The target was an anti-sigma factor antagonist from Kitasatospora, or possibly one domain of that protein.

Target sequence: MIVCTGELDVHTAPHLDRQLGWALAIRPAPAILLVDLQEVSFMDSTGLNSLLTARREADRHGVLLALAHPGPQVTRLLELTGTAALFPLSPRPPRPQHPD

Starting minibinder, 83 residues: GKKSPLTEEQRRILMIIKNISKLIISNIKKVKKKVKEADDPEEKIMIALNFINDVIQESGVSRKDIKKVHDIFIKIVFKALLN

Predicted starting complex, target first:
């Protein structure tokens, strides 16, 4: 599971791309790679391109890239771009937003 | 009283919109050809997203200000390229 926070944009995409690359290199390949977006407040076109690129790579390896709890802005971006159907949504309950 | 209808922030956002719109207009025809030549619908989407990213980076808009304009340009570019 990859947990993202804050903004997914040109400034943070290289870190996300590295995490996605490491997860997809794991052998044996998992059935599902989950990206948790609960704490993401903003995603731009660069962030979405990183997810789409990773989704295509995951598909080549028989891995399902799924999203958990996209917020309102991310959900709107997926709708505006017509990409919502490309990403299965996790049925898992959201993580509690409590300090330690 | 009568005040300027635009604040300093509003004027800055309008300048950003103007600059990004110029970049879109200057490049839209070439990118539309690229989209038309792609056979895969998902590839067409990624070309459009790359274009938006390239335009935003070239415009020099700040990270804070991009949040204010991003949705507008997603709508414009997707309508123009993937309508």
């Amino acid at each position: 599971m990859i947990v993202c926070t804050g903004e997914l944009d040109v400034h943070t995409a290289p870190h996300l791309d590295r995490q996605l690359g490491w997860a997809l290199a794991i052998r044996p390949a998992p059935a599902i790679l989950l990206v948790d977006l609960q704490e993401v407040s903003f995603m731009d076109s660069t962030g979405l391109n990183s997810l789409l690129t990773a989704r295509r790579e995951a598909d080549r390896h028989g891995v399902l890239l799924a999203l958990a709890h996209p917020g309102p802005q991310v959900t709107r971006l997926l709708e505006l771009t017509g990409t919502a159907a490309l990403f299965p949504l996790s049925p898992r309950p959201p993580r509690p937003q409590h300090p330690d | 009283g009568k005040k300027s209808p635009l604040t300093e922030e509003q004027r800055r956002i309008l300048m950003i919109i103007k600059n990004i719109s110029k970049l879109i207009i200057s490049n839209i025809k070439k990118v539309k050809k690229k989209v038309k030549e792609a056979d895969d619908p998902e590839e067409k989407i990624m070309i459009a997203l790359n274009f938006i990213n390239d335009v935003i980076q070239e415009s020099g808009v700040s990270r804070k200000d991009i949040k204010k304009v991003h949705d507008i340009f997603i709508k414009i570019v997707f309508k123009a390229l993937l309508n």

The target's site combined helical leucines (48, 52, 77, 80 and 86), polar residues such as Ser45 and Asn49, arginines 55, 56 and 76, and loops bearing Glu7, Asp9 and Phe42. The binder met it with its second and third helices. All structures and binding outcomes here were computed, and none was measured experimentally. Each variant was built on the best design so far, called the reference, and compared with it.

## Variant 1: Ile74→Gln

Binder Ile74, in the third helix, rested against target Leu77, Leu80 and Thr81. Judged against the reference, Ile74→Gln conferred greatly diminished predicted binding. Glutamine reached the same residues, but probably paid a price for placing a polar amide among leucines.

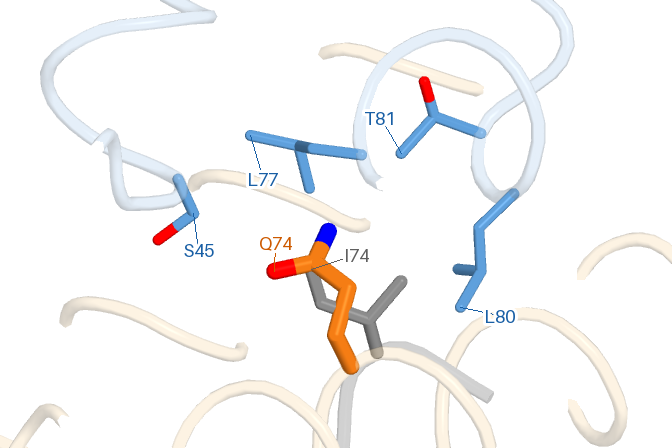
Ile74→Gln near target Leu77, Leu80 and Thr81, with the old side chain gray, the new one orange and target residues blue. Each close-up shows one of several predicted models, with close polar atoms joined by dashes; the discussion ignores those that don't recur across predictions.

## Variant 2: Ile45→Leu and Leu49→Ala

In the binder's second helix, Ile45 touched target Thr83, and Leu49 lay against target Ser45, Leu48 and Asn49. Under Ile45→Leu with Leu49→Ala, predicted affinity went down sharply. Leucine kept the Thr83 contact, while alanine only grazed target Ser45 and Asn49. An underfilled space was a plausible cause, though neither substitution was isolated.

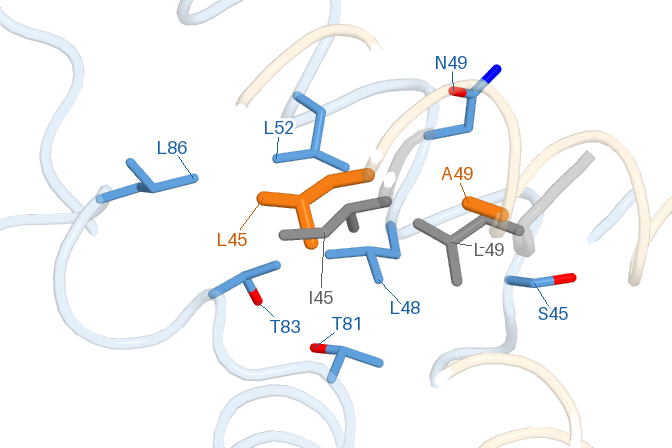
Ile45→Leu and Leu49→Ala near target Ser45, Leu48, Asn49 and Thr83.

## Variant 3: Leu49→Ile

Leu49→Ile changed only the branching of the side chain facing target Ser45, Leu48 and Asn49. It probably left the binder holding the target far less tightly. Isoleucine retained those neighbours, although binder Glu42 lost its salt bridge to target Arg56. Branching close to the backbone may have fitted poorly here.

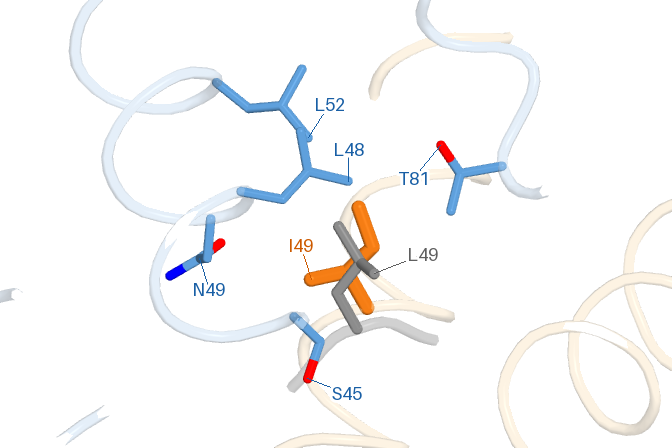
Leu49→Ile near target Ser45, Leu48 and Asn49.

## Variant 4: Asn50→Ser and Lys75→Glu

Binder Asn50 hydrogen-bonded to target Asn49, while binder Lys75 touched target Leu80 near the like-charged Arg76. Introducing Asn50→Ser and Lys75→Glu was predicted to leave binding essentially intact. Serine preserved the hydrogen bond, and glutamate formed a salt bridge with Arg76. The apparently better charge pairing brought the double variant no net gain, so it was not retained.

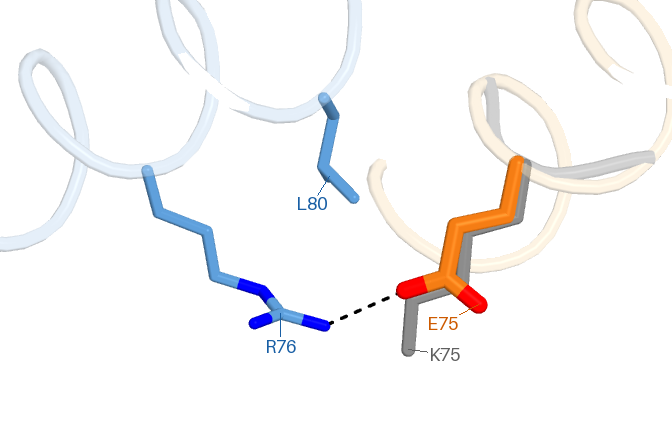
Lys75→Glu near target Arg76 and Leu80.

## Variant 5: Glu42→Gln and Leu49→Gln

Binder Glu42 formed salt bridges with target Arg55 and Arg56 and touched Leu86; binder Leu49 adjoined target Ser45, Leu48 and Asn49. Against the reference, the double glutamine variant lost heavily on predicted affinity. The complex could not be modelled reliably, leaving no contacts from which to apportion the loss.

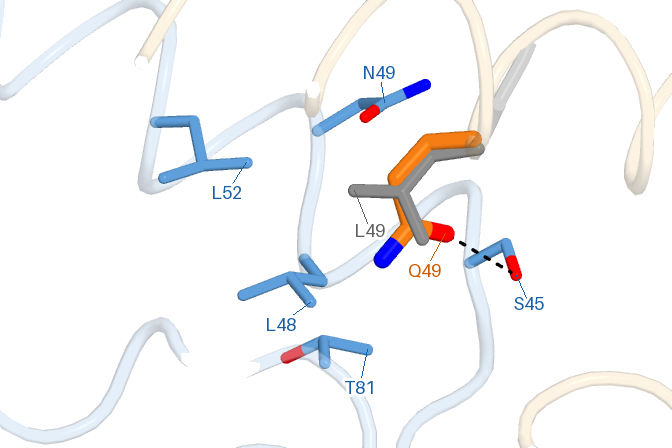
Leu49→Gln near target Ser45, Leu48 and Asn49.

## Variant 6: Phe78→Ala

Binder Phe78, in the third helix, leaned on target Thr81. Phe78→Ala conferred much weaker computed binding. Alanine lost Thr81 and merely brushed Leu80, suggesting that the ring had supplied useful nonpolar coverage.

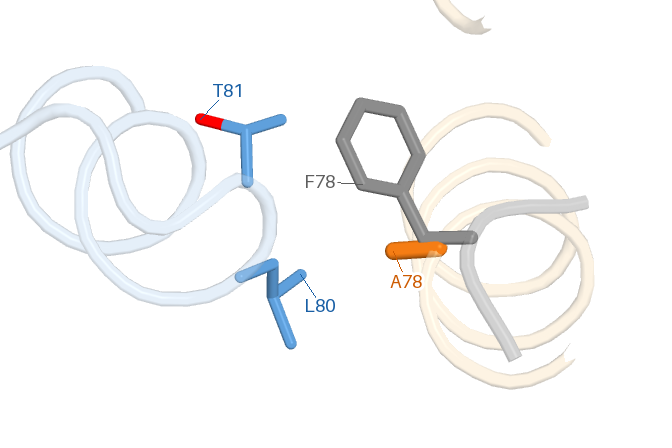
Phe78→Ala near target Leu80 and Thr81.

## Variant 7: Leu49→Gln and Asn53→Ser

Binder Leu49 contacted target Ser45, Leu48 and Asn49, and binder Asn53 hydrogen-bonded to target Ser45 and Thr46. Under Leu49→Gln with Asn53→Ser, modelled affinity fell steeply. Glutamine gained a hydrogen bond to Ser45 but lost Leu48, and serine bonded only to Thr46. Glutamine may have been too long, or serine too short.

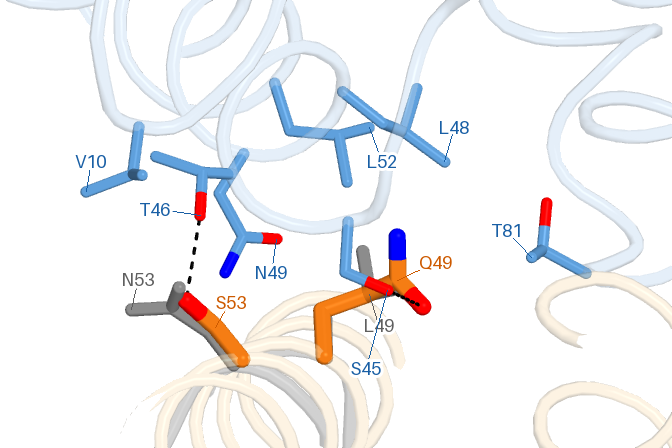
Leu49→Gln and Asn53→Ser near target Ser45, Thr46, Leu48 and Asn49.

## Variant 8: Ile45→Glu

Ile45→Glu put a charge where the binder had touched target Thr83. The variant probably bound much less tightly. No dependable binding arrangement emerged, but stripping water from a carboxylate at a formerly nonpolar contact would plausibly be costly.

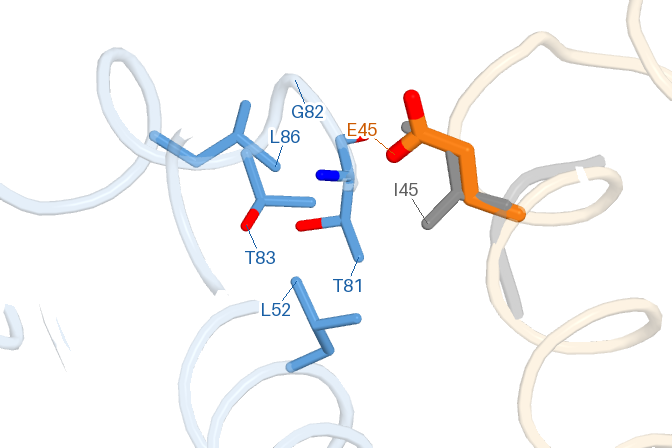
Ile45→Glu near target Leu52, Thr83 and Leu86.

## Variant 9: Arg63→Leu and Phe78→Leu

Binder Arg63, in the third helix, formed salt bridges with target Glu7 and Asp9 and touched His11; binder Phe78 met target Thr81. Introducing leucine at both positions was predicted to lower binding greatly. Leu63 touched Asp9 and His11 without charge pairing, and Leu78 still reached Thr81. Either the lost salt bridges or the lost ring could have been responsible.

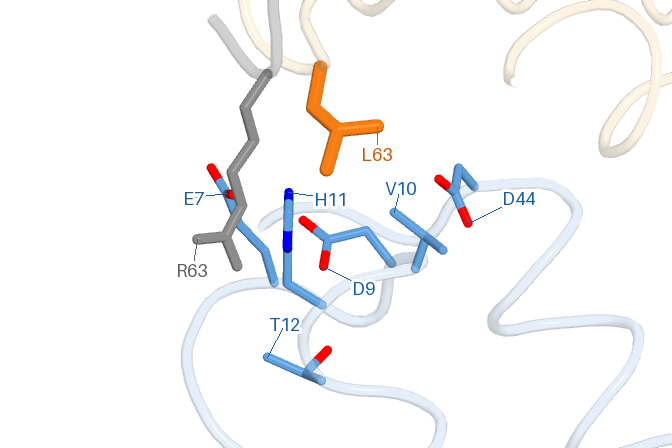
Arg63→Leu near target Glu7, Asp9 and His11.

## Variant 10: Glu42→Ile

Glu42→Ile removed the binder carboxylate paired with target Arg55 and Arg56. The variant roughly tied with the reference on predicted affinity and was not adopted. Isoleucine still lay against Arg56 and Leu86. The salt bridges apparently added little that nonpolar contact could not replace.

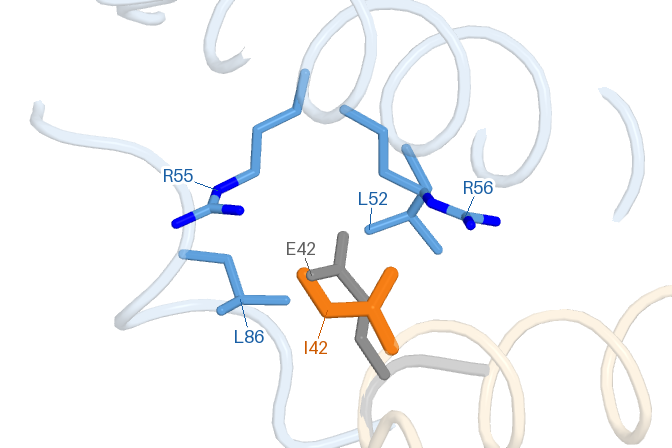
Glu42→Ile near target Arg55, Arg56 and Leu86.

## Variant 11: Glu42→Tyr

Glu42→Tyr placed an aromatic ring at the same position, beside target Arg55, Arg56 and Leu86. Judged against the reference, it conferred diminished predicted binding. Tyrosine touched these residues and Leu52, and hydrogen-bonded to Arg55. Its broader contacts did not explain the decline, though its bulk may have been awkward.

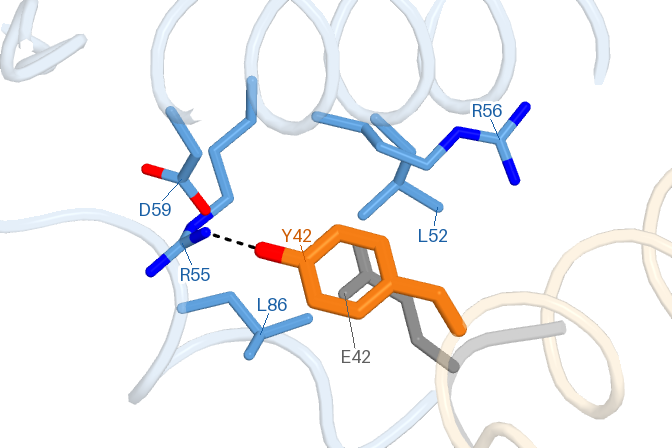
Glu42→Tyr near target Leu52, Arg55, Arg56 and Leu86.

## Variant 12: Lys75→Trp

Binder Lys75 lay against target Leu80, close to Arg76. Under Lys75→Trp, computed affinity went down substantially. Tryptophan kept the Leu80 contact and removed the like-charge pairing, so the contacts offered no clear cause. Since glutamate had been tolerated, a large, rigid ring may have been unsuitable here.

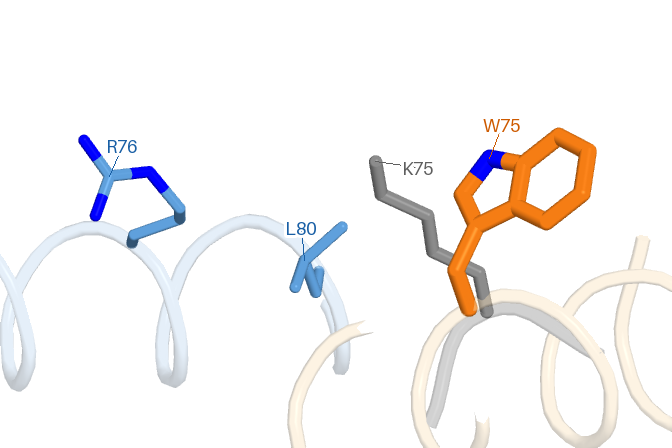
Lys75→Trp near target Arg76 and Leu80.

## Variant 13: Leu49→Asn and Ile74→Val

Binder Leu49 faced target Ser45, Leu48 and Asn49, and binder Ile74 faced target Leu77, Leu80 and Thr81. Leu49→Asn with Ile74→Val probably left the binder holding the target more tightly, and this variant became the reference.

The new asparagine gave up Leu48 but hydrogen-bonded to target Asn49, which also gained a backbone hydrogen bond with binder Met46. Valine lost Thr81 but stayed against both leucines. Asparagine branches at the same carbon as leucine, so it may have supplied polar bonding in a shape that alanine, isoleucine and glutamine lacked. Neither substitution could be credited alone.

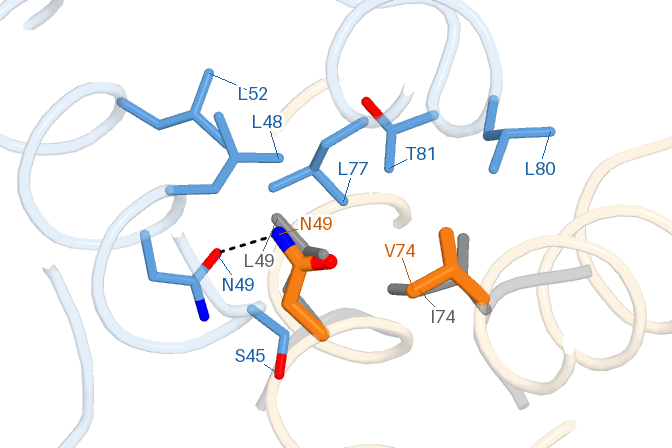
Leu49→Asn and Ile74→Val near target Ser45, Asn49, Leu77 and Leu80.

## Variant 14: Glu58→Ala

Binder Glu58, in the second helix, had no persistent contact with the target. Introducing Glu58→Ala was expected to leave binding about intact. Alanine made no lasting contact either, consistent with a position outside the interface, and the reference stood.

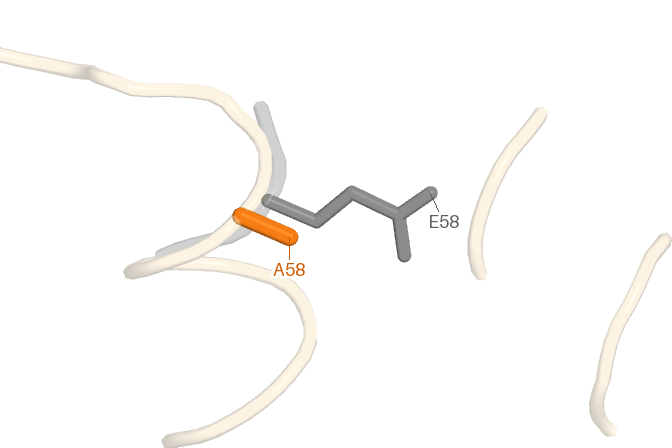
Glu58→Ala, with no target residue close enough to be drawn.

## Variant 15: Ile52→Leu and Asp71→Asn

Binder Ile52 sat against target Ser45, and in this reference binder Asp71 touched target Leu80. The variant with Ile52→Leu and Asp71→Asn lost by a wide margin on predicted affinity. Asn71 kept Leu80 and hydrogen-bonded to target Gln73, whereas Leu52 scarcely reached Ser45. That loosened fit was a possible cause.

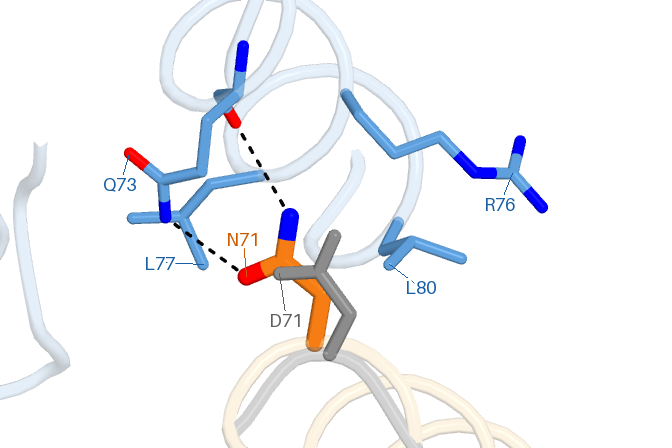
Asp71→Asn near target Gln73 and Leu80.

## Variant 16: Val55→Asn

Binder Val55, in the second helix, made no sustained contact with the target. Val55→Asn conferred improved predicted binding and was carried into the new reference. Asparagine also stayed clear of the target, so contacts did not explain the gain; an indirect effect on the binder's helices was conceivable.

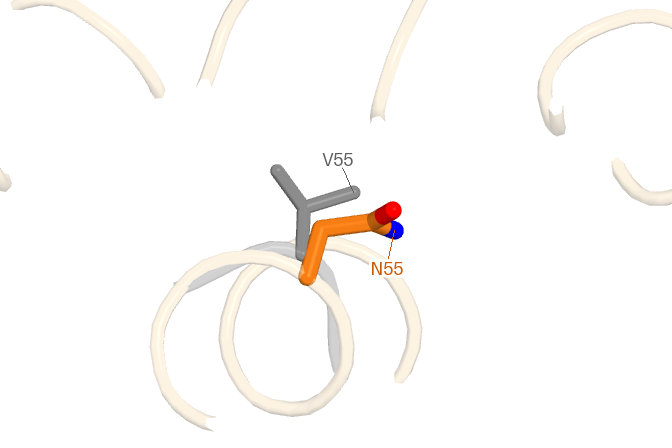
Val55→Asn, with no target residue close enough to be drawn.

## Variant 17: Asp71→Asn

Binder Asp71 now hydrogen-bonded to target Gln73. Under Asp71→Asn alone, modelled affinity held about steady, and the reference was kept. Asparagine bonded to the side chain and backbone of Gln73 and touched Leu80, so the charge seemed dispensable. This pointed to Ile52→Leu as the liability in variant 15, although the references differed.

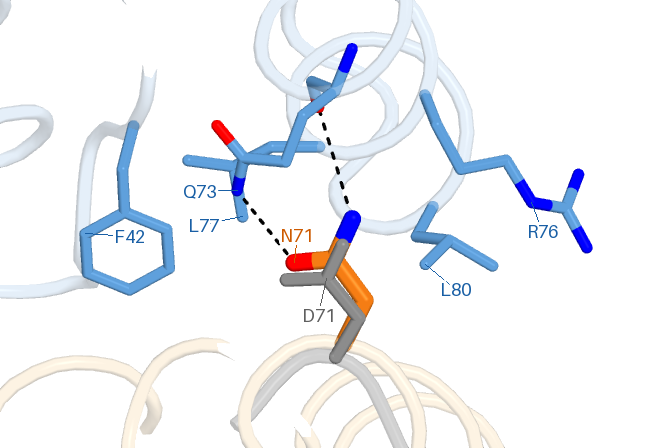
Asp71→Asn near target Gln73, Arg76 and Leu80.

## Variant 18: Lys75→Trp and Phe78→Val

Binder Lys75 rested on target Leu80, and binder Phe78 on target Thr81. Lys75→Trp with Phe78→Val probably left binding far weaker. Both contacts persisted, offering little explanation. Tryptophan had already been costly alone, so valine's share remained unknown.

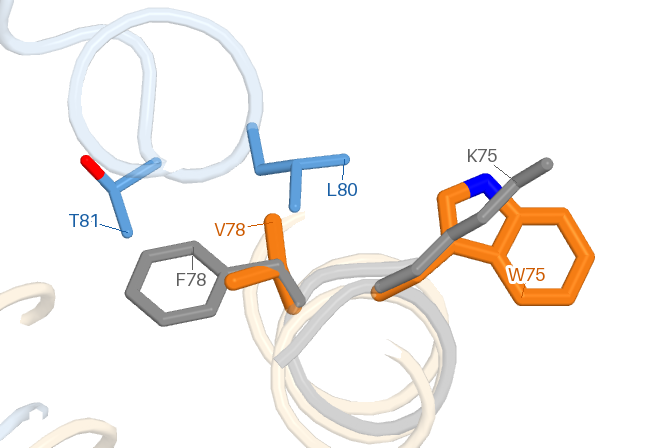
Lys75→Trp and Phe78→Val near target Leu80 and Thr81.

## Variant 19: Glu42→Thr and Glu58→Ala

Binder Glu42 paired with target Arg55 and touched Arg56 and Leu86, while binder Glu58 lay outside the interface. Introducing Glu42→Thr and Glu58→Ala was predicted to leave binding much the same, and neither was retained. Threonine touched only target Leu52, and alanine made no lasting contact, again suggesting that neither charge was essential.

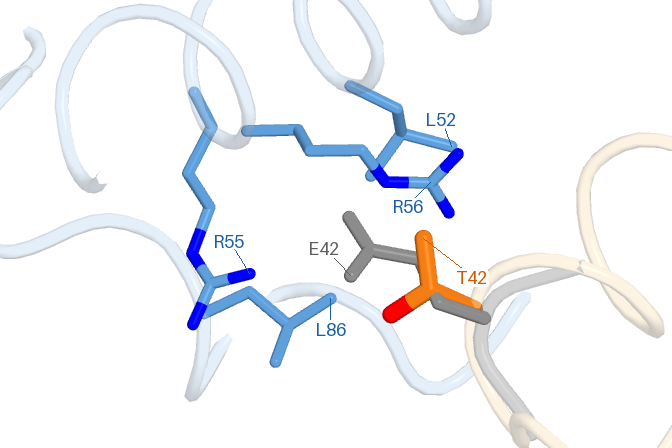
Glu42→Thr near target Leu52, Arg55, Arg56 and Leu86.

## What the target wanted

The best design was variant 16, carrying Leu49→Asn, Val55→Asn and Ile74→Val. Its interface was modelled with confidence, and it was predicted to bind better than the starting design.

Final sequence: GKKSPLTEEQRRILMIIKNISKLIISNIKKVKKKVKEADDPEEKIMIANNFINDNIQESGVSRKDIKKVHDIFVKIVFKALLN

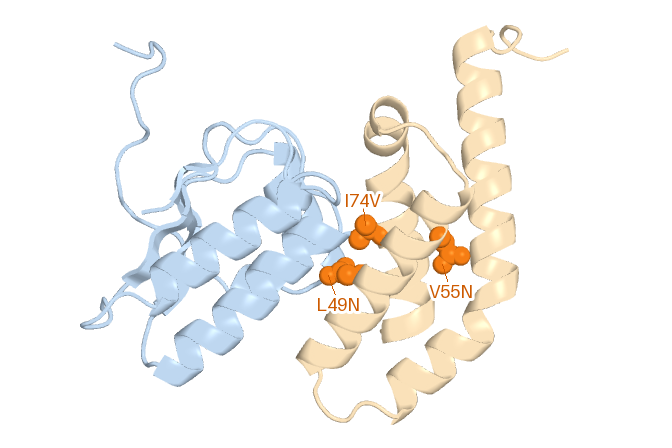
The final complex, with the target pale blue, the binder pale orange and the side chains that differ from the start as orange spheres.

The predictions favored a binder with closely fitted polar groups at target Ser45, Thr46 and Asn49. Binder Asn49, Asn50 and Asn53 supplied these, with His70 also bonding to the target's Ser45 backbone. At binder position 49, asparagine was favored in combination with Val74; isoleucine was disfavored, as was every variant containing alanine or glutamine there.

Around these polar groups, the predictions favored nonpolar binder residues: Ile45 at target Thr83, Val74 at Leu77 and Leu80, Phe78 at Thr81 and probably Ile52 at Ser45. Binder Arg63 and Lys67 complemented the target's acidic loop, though their value was never isolated. Binder Asn55 was favored without touching the target.

Charge appeared negotiable at binder positions 42, 58, 71 and 75. The predictions argued against tyrosine at 42, glutamate at 45, glutamine at 74, tryptophan at 75 and alanine at 78, and rewarded suitable shape and polarity more consistently than added contacts.